# A minibinder at the sheet edge of a bacterial kinase

The target was bacterial 4-diphosphocytidyl-2-C-methyl-D-erythritol kinase, an enzyme of isoprenoid precursor synthesis.

Target sequence, possibly a single domain: MKGSEWTERANAKINLGLKILGKRSDGYHDILSVVQGIDLADTLHFKFAQHSSMTCTSPDIPCNRDNLVMRALALFSQRAPVSCQPLAVHLEKHTPMGAGLGGGSADAAATLRALNALHDRPFDAEGLRVLAAELGSDIPFLVEGGTAVMRGRGEVLQPLDWLGDVYYVLVYPDVAVSTAWAYDHVDLTLTDQNPYTTFVNSLSGGCVNCWELMEVLENDFLPVVESAYPIVATLRSHLEQTGARATSMSGSGSTVYGLFDDRNAALKAEKKLRARGHRSFFCQPLVSDTYN

Starting minibinder, 90 residues: MITQEELVEIVNEVLAERGDEDGLYAENLGEGNVAVLNGDGKPVFNIMFDMFLEEEVETYDEKVALAEDVADQIADANPRAVAYHAEQAR

Predicted starting complex, target first:
């Protein structure tokens, strides 16, 4: 019923590995990363109103004109071939901001999906990804979610089918790592022979096996972030000691995660971290076509 | 034209007249951002207005109509915000 209320989920993502391939002529870096949507999500509620607004319960959300939700509202209205009605947007925040999980970018992607649905889908999936790219390089992935190889600055996507059952335990150590700082401090050796790069470049068949990926899991930001913030290494070690088959960090951090092959072991590990006062989450991969 | 500060003042007059049981009022944080607080002075949620429509609001009646819409949105958001905070405290 289009006249009452619309609800969207803004699912977070994790980087299952990340390699920095080099610095671009425009000053940004090319990356290679398998990214996956996870079932940790914010919830957004949309209602037609006389004037557009955004409400948010989290004090950590920047509530100004640079907010990606408000920018998504404006961009869609500017670009749509139809007249757009104002919306009141209420954001229920569950994904930590600035934690390497794409929370704010997911909120923007969810806003674009809601706007498209509420205005009888003037854009197809590619059209929405084009709008998302104008808002941020990581936002196109979050429009559809699933699993993909992410290249370029984050906007070049190769979708993948995901094979294997895995359970994630995430822990955010309440350390905000500046992406700019992380790039300035990473010590890179460019390698075509890096196992992660070799494996990911071989995925032309469109499928990835989670157990093969975890054998080569690497994140170029992890050594410098752990050196600066030892809690990251401590929490990774705790995850390994509680049964994680592999551990890493999402994006430039600081959220760390463990991959488990046993659901009960993952739930027990998450509960133990939470009992110690950590912001931790039990998550599962998001399936393809979640937002169809 | 209406400024954000003037709008917040009229919104607070509307909220006070309605007399909701939570005692909600608005506080201007600047740059389009407004805090909504309860009768105990505790923040409940923030609201950000789309100020693009300010240029078309000139009469007092138009300003009140805008403030009534904003007050409606505050009232609509409050139950969800209260439930959210109760859930986080558990």
């Amino acid at each position: 019923m289009k006249g009452s209320e619309w609800t969207e989920r803004a699912n977070a993502k994790i980087n299952l590995g990340l390699k920095i391939l080099g610095k671009r002529s425009d000053g940004y870096h090319d990356i290679l990363s398998v990214v996956q949507g996870i079932d940790l999500a914010d919830t957004l509620h949309f209602k037609f109103a006389q004037h557009s607004s955004m409400t948010c319960t989290s004090p950590d959300i920047p509530c100004n004109r640079d907010n990606l939700v408000m920018r998504a509202l404006a961009l869609f209205s500017q670009r749509a071939p139809v007249s757009c009605q104002p919306l009141a947007v209420h954001l229920e925040k569950h994904t930590p901001m600035g934690a390497g999980l794409g929370g704010g970018s997911a909120d923007a992607a969810a806003t674009l999906r809601a706007l498209n649905a509420l205005h009888d889908r003037p854009f197809d999936a590619e059209g929405l990804r084009v709008l998302a790219a104008e808002l941020g390089s990581d936002i196109p992935f979050l429009v559809e979610g699933g699993t993909a190889v992410m290249r370029g600055r984050g906007e070049v996507l190769q979708p993948l089918d995901w094979l294997g059952d895995v359970y994630y335990v995430l822990v955010y150590p309440d350390v905000a790592v500046s992406t700019a700082w992380a790039y300035d401090h990473v010590d890179l050796t460019l390698t075509d022979q890096n196992p992660y790069t070799t494996f990911v470049n071989s995925l032309s068949g469109g499928c990835v096996n989670c157990w093969e990926l975890m054998e080569v899991l690497e994140n170029d930001f992890l050594p410098v972030v752990e050196s600066a913030y030892p809690i990251v290494a401590t929490l990774r070690s705790h995850l390994e000691q509680t049964g994680a088959r592999a551990t890493s960090m999402s994006g430039s951090g600081s959220t760390v995660y463990g991959l488990f092959d046993d659901r009960n072991a993952a739930l027990k590990a998450e509960k133990k971290l939470r009992a110690r006062g950590h912001r931790s989450f039990f998550c599962q991969p998001l399936v393809s076509d979640t937002y169809n | 034209m209406i400024t954000q500060e003037e709008l917040v003042e009229i919104v607070n007059e509307v909220l006070a007249e309605r007399g909701d049981e939570d005692g909600l009022y608005a506080e201007n944080l600047g740059e389009g951002n407004v805090a909504v607080l309860n009768g105990d002075g505790k923040p409940v949620f923030n609201i950000m207005f789309d100020m693009f429509l300010e240029e078309e609001v000139e009469t007092y009646d138009e300003k009140v109509a805008l403030a009534e819409d904003v007050a409606d949105q505050i009232a609509d958001a409050n139950p969800r915000a209260v439930a959210y905070h109760a859930e986080q405290a558990r």

The site centred on the target strand from Ser53 to Cys56, with its flanking loops and neighbouring strands. The binder's third strand paired with it through backbone hydrogen bonds, joining binder Asn46 to target Cys56 and binder Met48 to target Met54. The binder's third helix lay across the adjoining surface, from target His51 to His94.

All structures and binding effects described here were predicted by computer, not measured in a laboratory. Each variant made one swap in the reference, the best design so far, and was compared with it.

## 1. Ile47→Tyr

Swapping Ile47 for tyrosine in the binder's third strand left the ranking about the same. Both side chains rested against target Ser53 and Thr55, so the larger ring found no new partner. Binder Asp69 lost its hydrogen bond to the backbone of target His51, and the starting design remained the reference.

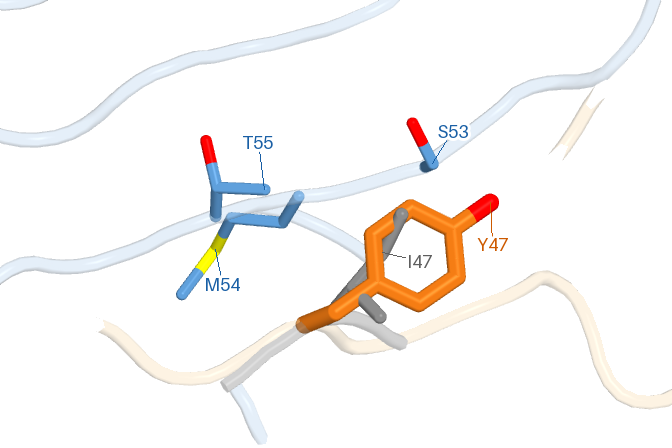
Ile47→Tyr, with the old side chain in gray, the new one in orange, and target Ser53, Met54 and Thr55 in blue. These views use one predicted model apiece and draw its polar contacts as dashes; the text counts only contacts that most of the models share.

## 2. Leu53→Tyr

The predicted effect of Leu53→Tyr, in the binder's second helix, was neutral. Leucine had no steady partner on the target, whereas tyrosine reached His51. Meanwhile, binder Met48 exchanged target Asn64 and Met70 for Met54 and Asn67. The rearrangement brought no net advantage and was not kept.

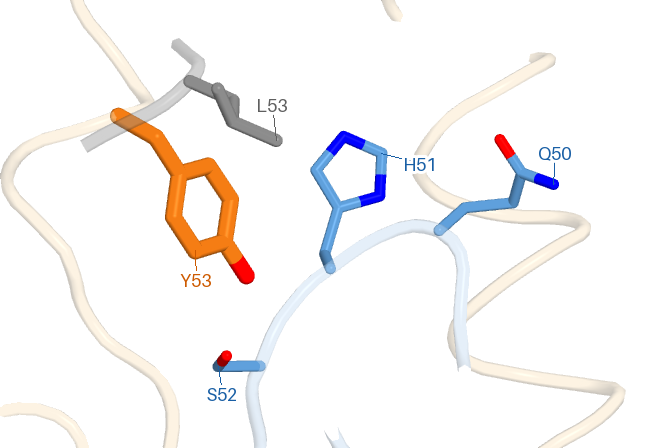
Leu53→Tyr beside target Gln50, His51 and Ser52.

## 3. Gln88→His

Near the end of the binder's third helix, Gln88→His ranked level with the reference and was set aside. Either residue only grazed target His94, suggesting a peripheral position. Binder Met48 lost contact with target Met70 at no evident cost.

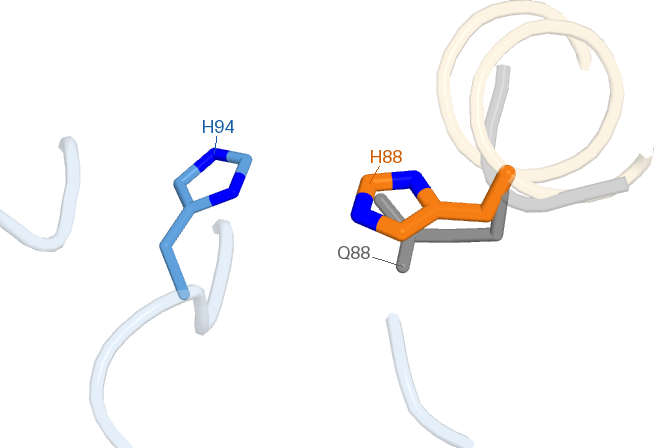
Gln88→His near target His94.

## 4. Val44→Glu

Val44→Glu put a charge on the binder's third strand and made little difference in silico. Both residues merely brushed target Thr57. Elsewhere, the binder's second helix gained contacts with target His51, Ser52 and Arg65, while losses included the salt bridge from binder Arg80 to target Glu5. These shifts may have cancelled out, and valine stayed.

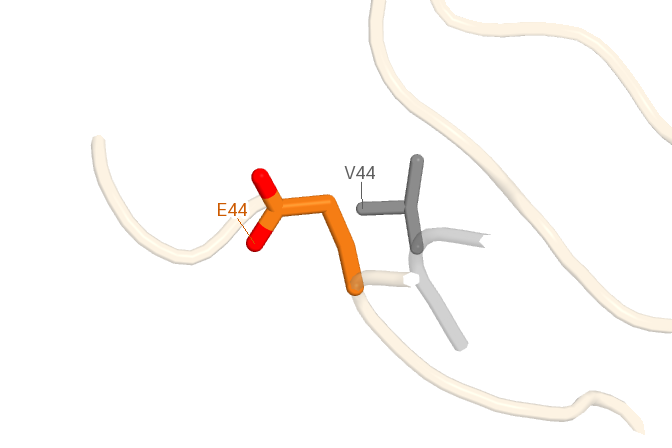
Val44→Glu, with no target residue close enough to be drawn.

## 5. Asp50→Val

Predicted binding was essentially unchanged by Asp50→Val in the binder's second helix. Valine settled against target Ser52 and Met70, which aspartate had scarcely reached, but binder Met48 lost its own contact with Met70. One nonpolar contact may simply have replaced another, and the swap was dropped.

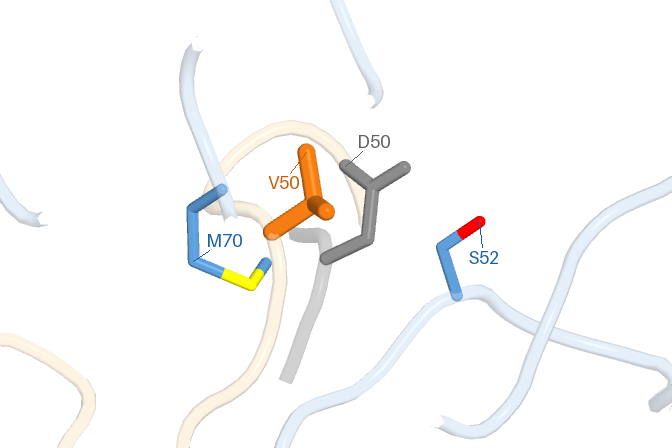
Asp50→Val with target Ser52 and Met70.

## 6. Asp50→Leu

Asp50→Leu, at the same binder position, also ranked alongside the reference. Leucine lay against target Ser52 and Met70, and its backbone formed a hydrogen bond with that of Ser52. The contacts do not explain why this closer fit brought no advantage. Aspartate was retained.

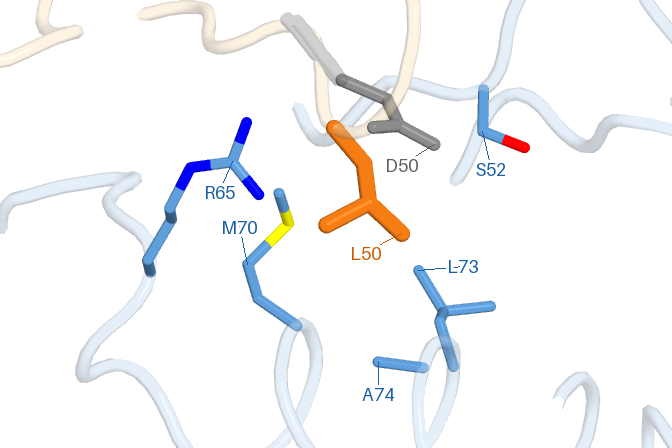
Asp50→Leu among target Ser52, Arg65, Met70, Leu73 and Ala74.

## 7. Asn46→Gln

Lengthening an amide on the binder's third strand, Asn46→Gln had no appreciable predicted effect. The hydrogen bond to target Cys56 persisted, as is reasonable for a bond between main-chain atoms. The reference stood.

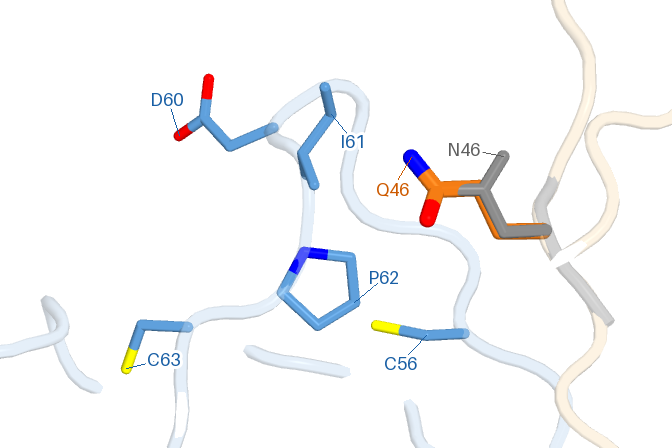
Asn46→Gln with target Cys56 and Asp60 through Cys63.

## 8. Tyr84→Arg

Tyr84→Arg, in the binder's third helix, was predicted to weaken binding greatly and was discarded. Tyrosine had nestled against target Thr57 and His94 while hydrogen-bonding to the backbone of Lys93. The variant could not be placed reliably on the target, so arginine's contacts are unknown. A flexible, charged chain plausibly could not replace a flat ring that also held a hydroxyl in position.

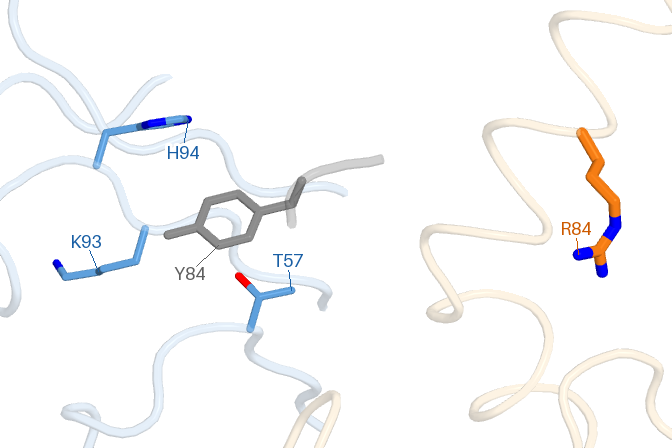
Tyr84→Arg, with the variant laid onto the earlier design's pose beside target Thr57, Lys93 and His94.

## 9. Arg80→Tyr

Arg80→Tyr, one turn earlier in that helix, was predicted to strengthen binding greatly, and this variant became the reference. Arginine had formed a salt bridge with target Glu5 and a hydrogen bond with His45, while leaning on His45 and His90. Tyrosine gave up those polar bonds but stayed against both histidines. A rigid aromatic ring may suit their flat faces better, with less motion to lose on binding.

Changes along the paired strands may also have contributed. Binder Met48 gained a backbone hydrogen bond to target Ser53 and packing against Met54, and binder Asp50 reached target Asn64. Binder Ile47 and Gln73 lost their contacts with target Ser53.

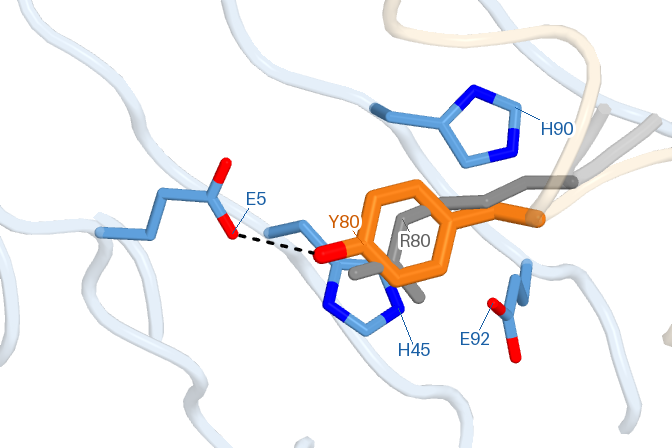
Arg80→Tyr with target Glu5, His45, His90 and Glu92.

## 10. Met51→Phe

Met51→Phe, in the binder's second helix, performed much like the new reference in silico. Phenylalanine kept methionine's contact with target Ser52 and extended to Arg65 and Met70. As at binder position 50, more nonpolar contact with this patch did not raise the ranking, and the swap was not adopted.

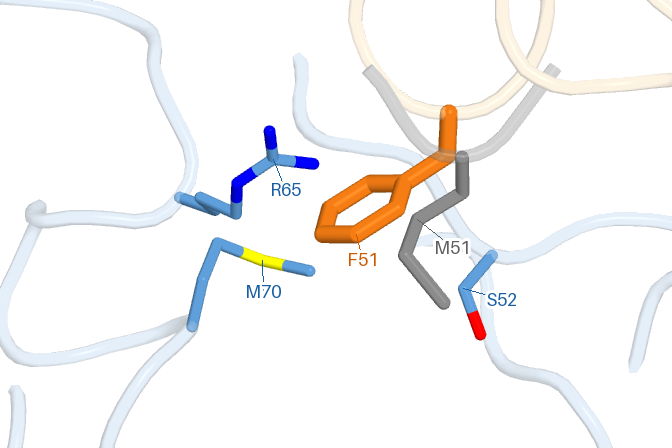
Met51→Phe beside target Ser52, Arg65 and Met70.

## 11. Glu31→Asn

Removing a charge from a binder loop with Glu31→Asn left predicted binding about where it was. Neither residue held a steady target contact in this comparison, which probably explains the indifference. Glutamate stayed.

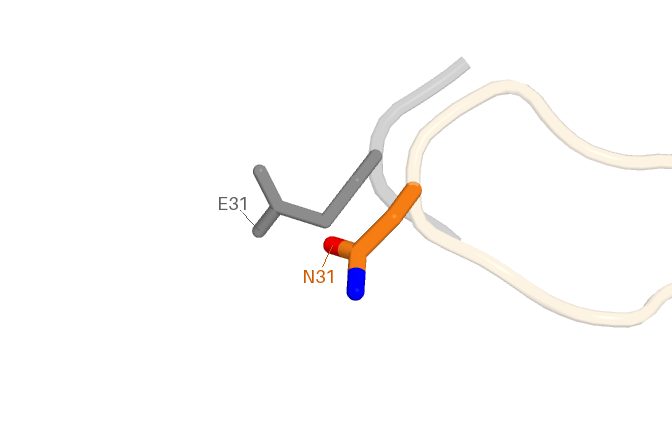
Glu31→Asn, with no target residue near enough to appear.

## 12. Pro43→Phe

The predicted effect of Pro43→Phe, in the loop before the binder's third strand, was positive. Proline had made no lasting contact, whereas phenylalanine lay against target Thr57, Ser58 and Pro59. Aromatic rings often associate favorably with proline, and this one probably extended the buried surface beyond the paired strands. Phe43 joined Tyr80 in the reference.

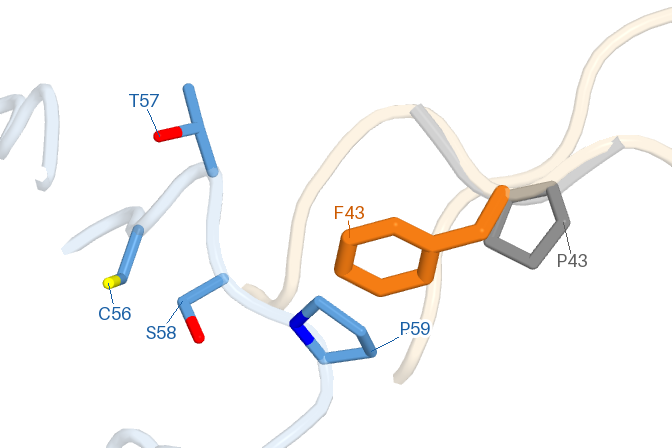
Pro43→Phe with target Cys56, Thr57, Ser58 and Pro59.

## 13. Leu66→Ile

In the binder's third helix, Leu66→Ile ranked about equal to the reference. Leucine had touched target His51, but isoleucine, which branches closer to the backbone, had no steady target contact. That interaction therefore seemed dispensable, although leucine was kept.

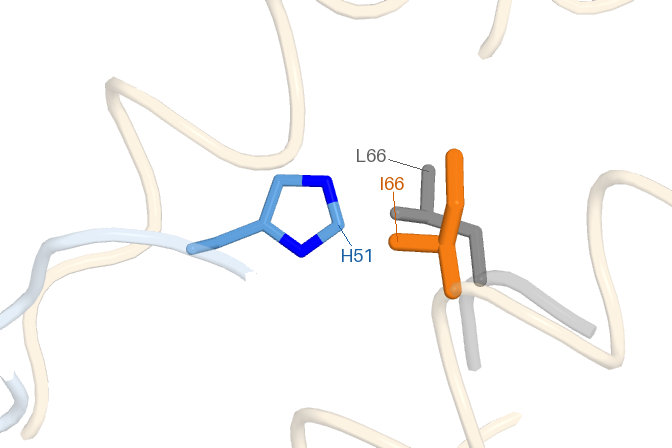
Leu66→Ile near target His51.

## 14. Met48→Ser

Met48→Ser, on the binder's third strand, outperformed the reference in silico and was carried forward. Methionine had spread across target Met54, Cys63, Asn64, Arg65 and Met70. Serine retained packing only against Cys63 and Met70, but preserved the main-chain hydrogen bonds to Ser53 and Met54 and added a hydrogen bond to the backbone of Cys63.

Binder Met51 also reached target Met70, while binder Glu54 lost a salt bridge with target Arg65. A small hydroxyl side chain may suit this position because it can satisfy the target loop's backbone without crowding the strands.

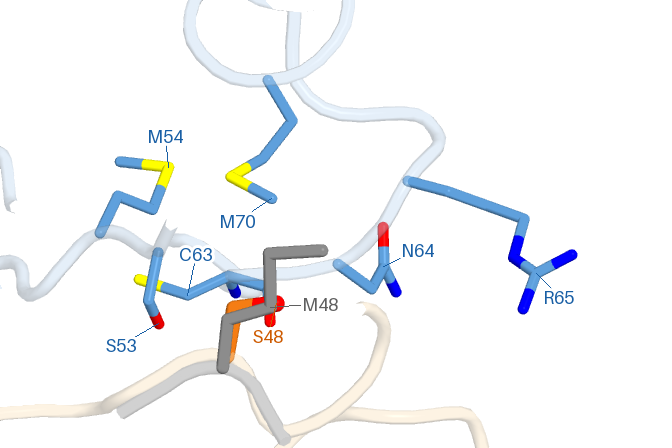
Met48→Ser among target Ser53, Met54, Cys63, Asn64, Arg65 and Met70.

## 15. Tyr80→Asp

With Tyr80→Asp in its third helix, the binder ranked lower, so tyrosine stayed. Aspartate lost the ring's contacts with target His45 and His90 and found no steady replacement. Binder Val82 took up those histidines and binder His85 met target Glu5, suggesting that the helix had shifted.

Binder Tyr84 also parted from target Thr57 and Glu92, and binder Asn46 lost its hydrogen bond to the backbone of target Pro59. Aspartate was probably too short and polar to cover a surface that both arginine and tyrosine had reached.

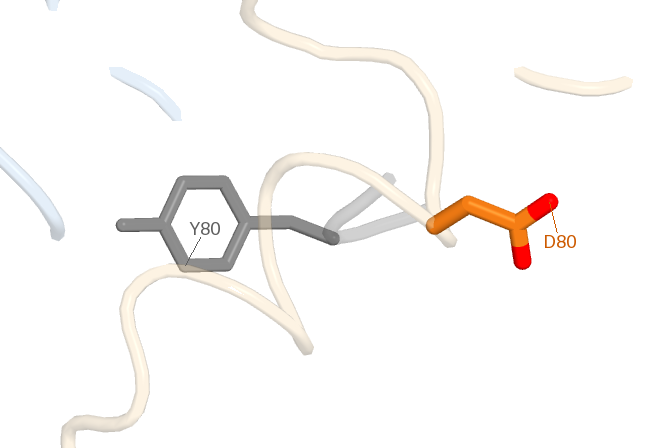
Tyr80→Asp, with the old binder laid onto the new pose and no target residue close enough to be drawn.

## 16. Asn46→His

Asn46→His, on the binder's third strand, was neutral in silico and was not kept. In this reference, asparagine paired with target Cys56, touched Cys63 and hydrogen-bonded to the backbones of Ser58, Pro59 and Ile61. Histidine preserved this arrangement, except that packing replaced the bond to Pro59. Its ring apparently stood in adequately for the amide.

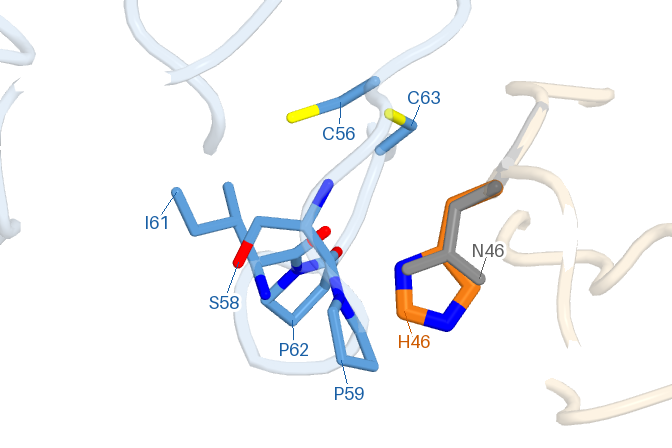
Asn46→His with target Cys56, Ser58, Pro59, Ile61, Pro62 and Cys63.

## 17. Ser48→Tyr

Ser48→Tyr, on the same binder strand, underperformed in silico, and serine was retained. Tyrosine kept the backbone pairing with target Met54 and lay against Met54 and Cys63, but lost the hydrogen bonds to Ser53 and Cys63 and the contact with Met70.

Binder Asn33, Asn46 and Asp50 also lost contacts with target Pro62, Ile61 and Arg65, respectively. Restored bonds from binder Glu54 to target Arg65 and binder Gln73 to target Ser53 did not compensate. The rigid ring may have disturbed the fit against a loop that accommodated flexible methionine and favored small serine.

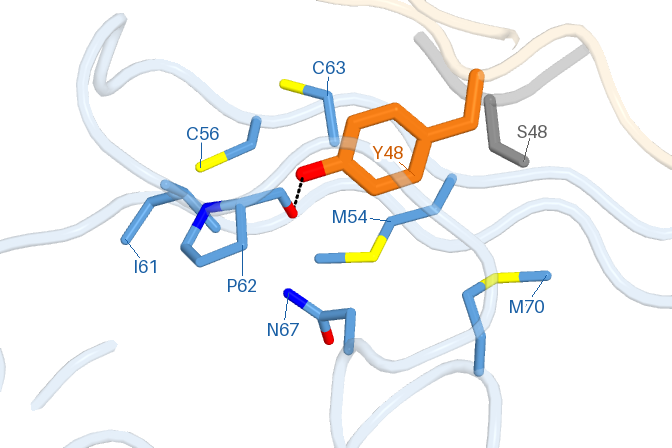
Ser48→Tyr among target Met54, Cys56, Ile61, Pro62, Cys63, Asn67 and Met70.

## The resulting design and the target's preferences

The best design was variant 14, which combined Arg80→Tyr, Pro43→Phe and Met48→Ser. It ranked far higher than the start, and its interface was predicted with confidence.

Final sequence: MITQEELVEIVNEVLAERGDEDGLYAENLGEGNVAVLNGDGKFVFNISFDMFLEEEVETYDEKVALAEDVADQIADANPYAVAYHAEQAR

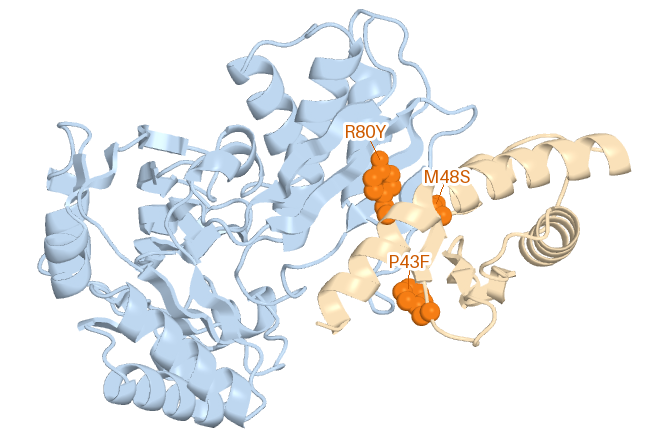
The whole final complex, with the target in pale blue, the binder in pale orange and the side chains that differ from the start as orange spheres.

The predictions favored a binder strand paired with target Met54 and Cys56, supported by polar side chains able to bond to the following loop's backbone. Small serine did best at binder position 48, while position 46 tolerated asparagine, glutamine or histidine.

Around this pairing, the predictions favored aromatic rings: binder Phe43 against target Thr57 through Pro59, binder Tyr80 on target His45 and His90, and binder Tyr84 beside target Thr57 and His94, bonded to the Lys93 backbone. Binder Asp69 and Gln73 also bonded to target His51, and binder Asp76 formed a salt bridge with target Lys47, though no swap tested these positions.

The choices to avoid, by the same predictions, were aspartate at binder position 80, arginine at 84 and a bulky tyrosine at 48. Extra nonpolar contact from binder positions 50, 51 and 53 offered no predicted gain, so the placement of a contact appeared to matter more than the amount of surface touched.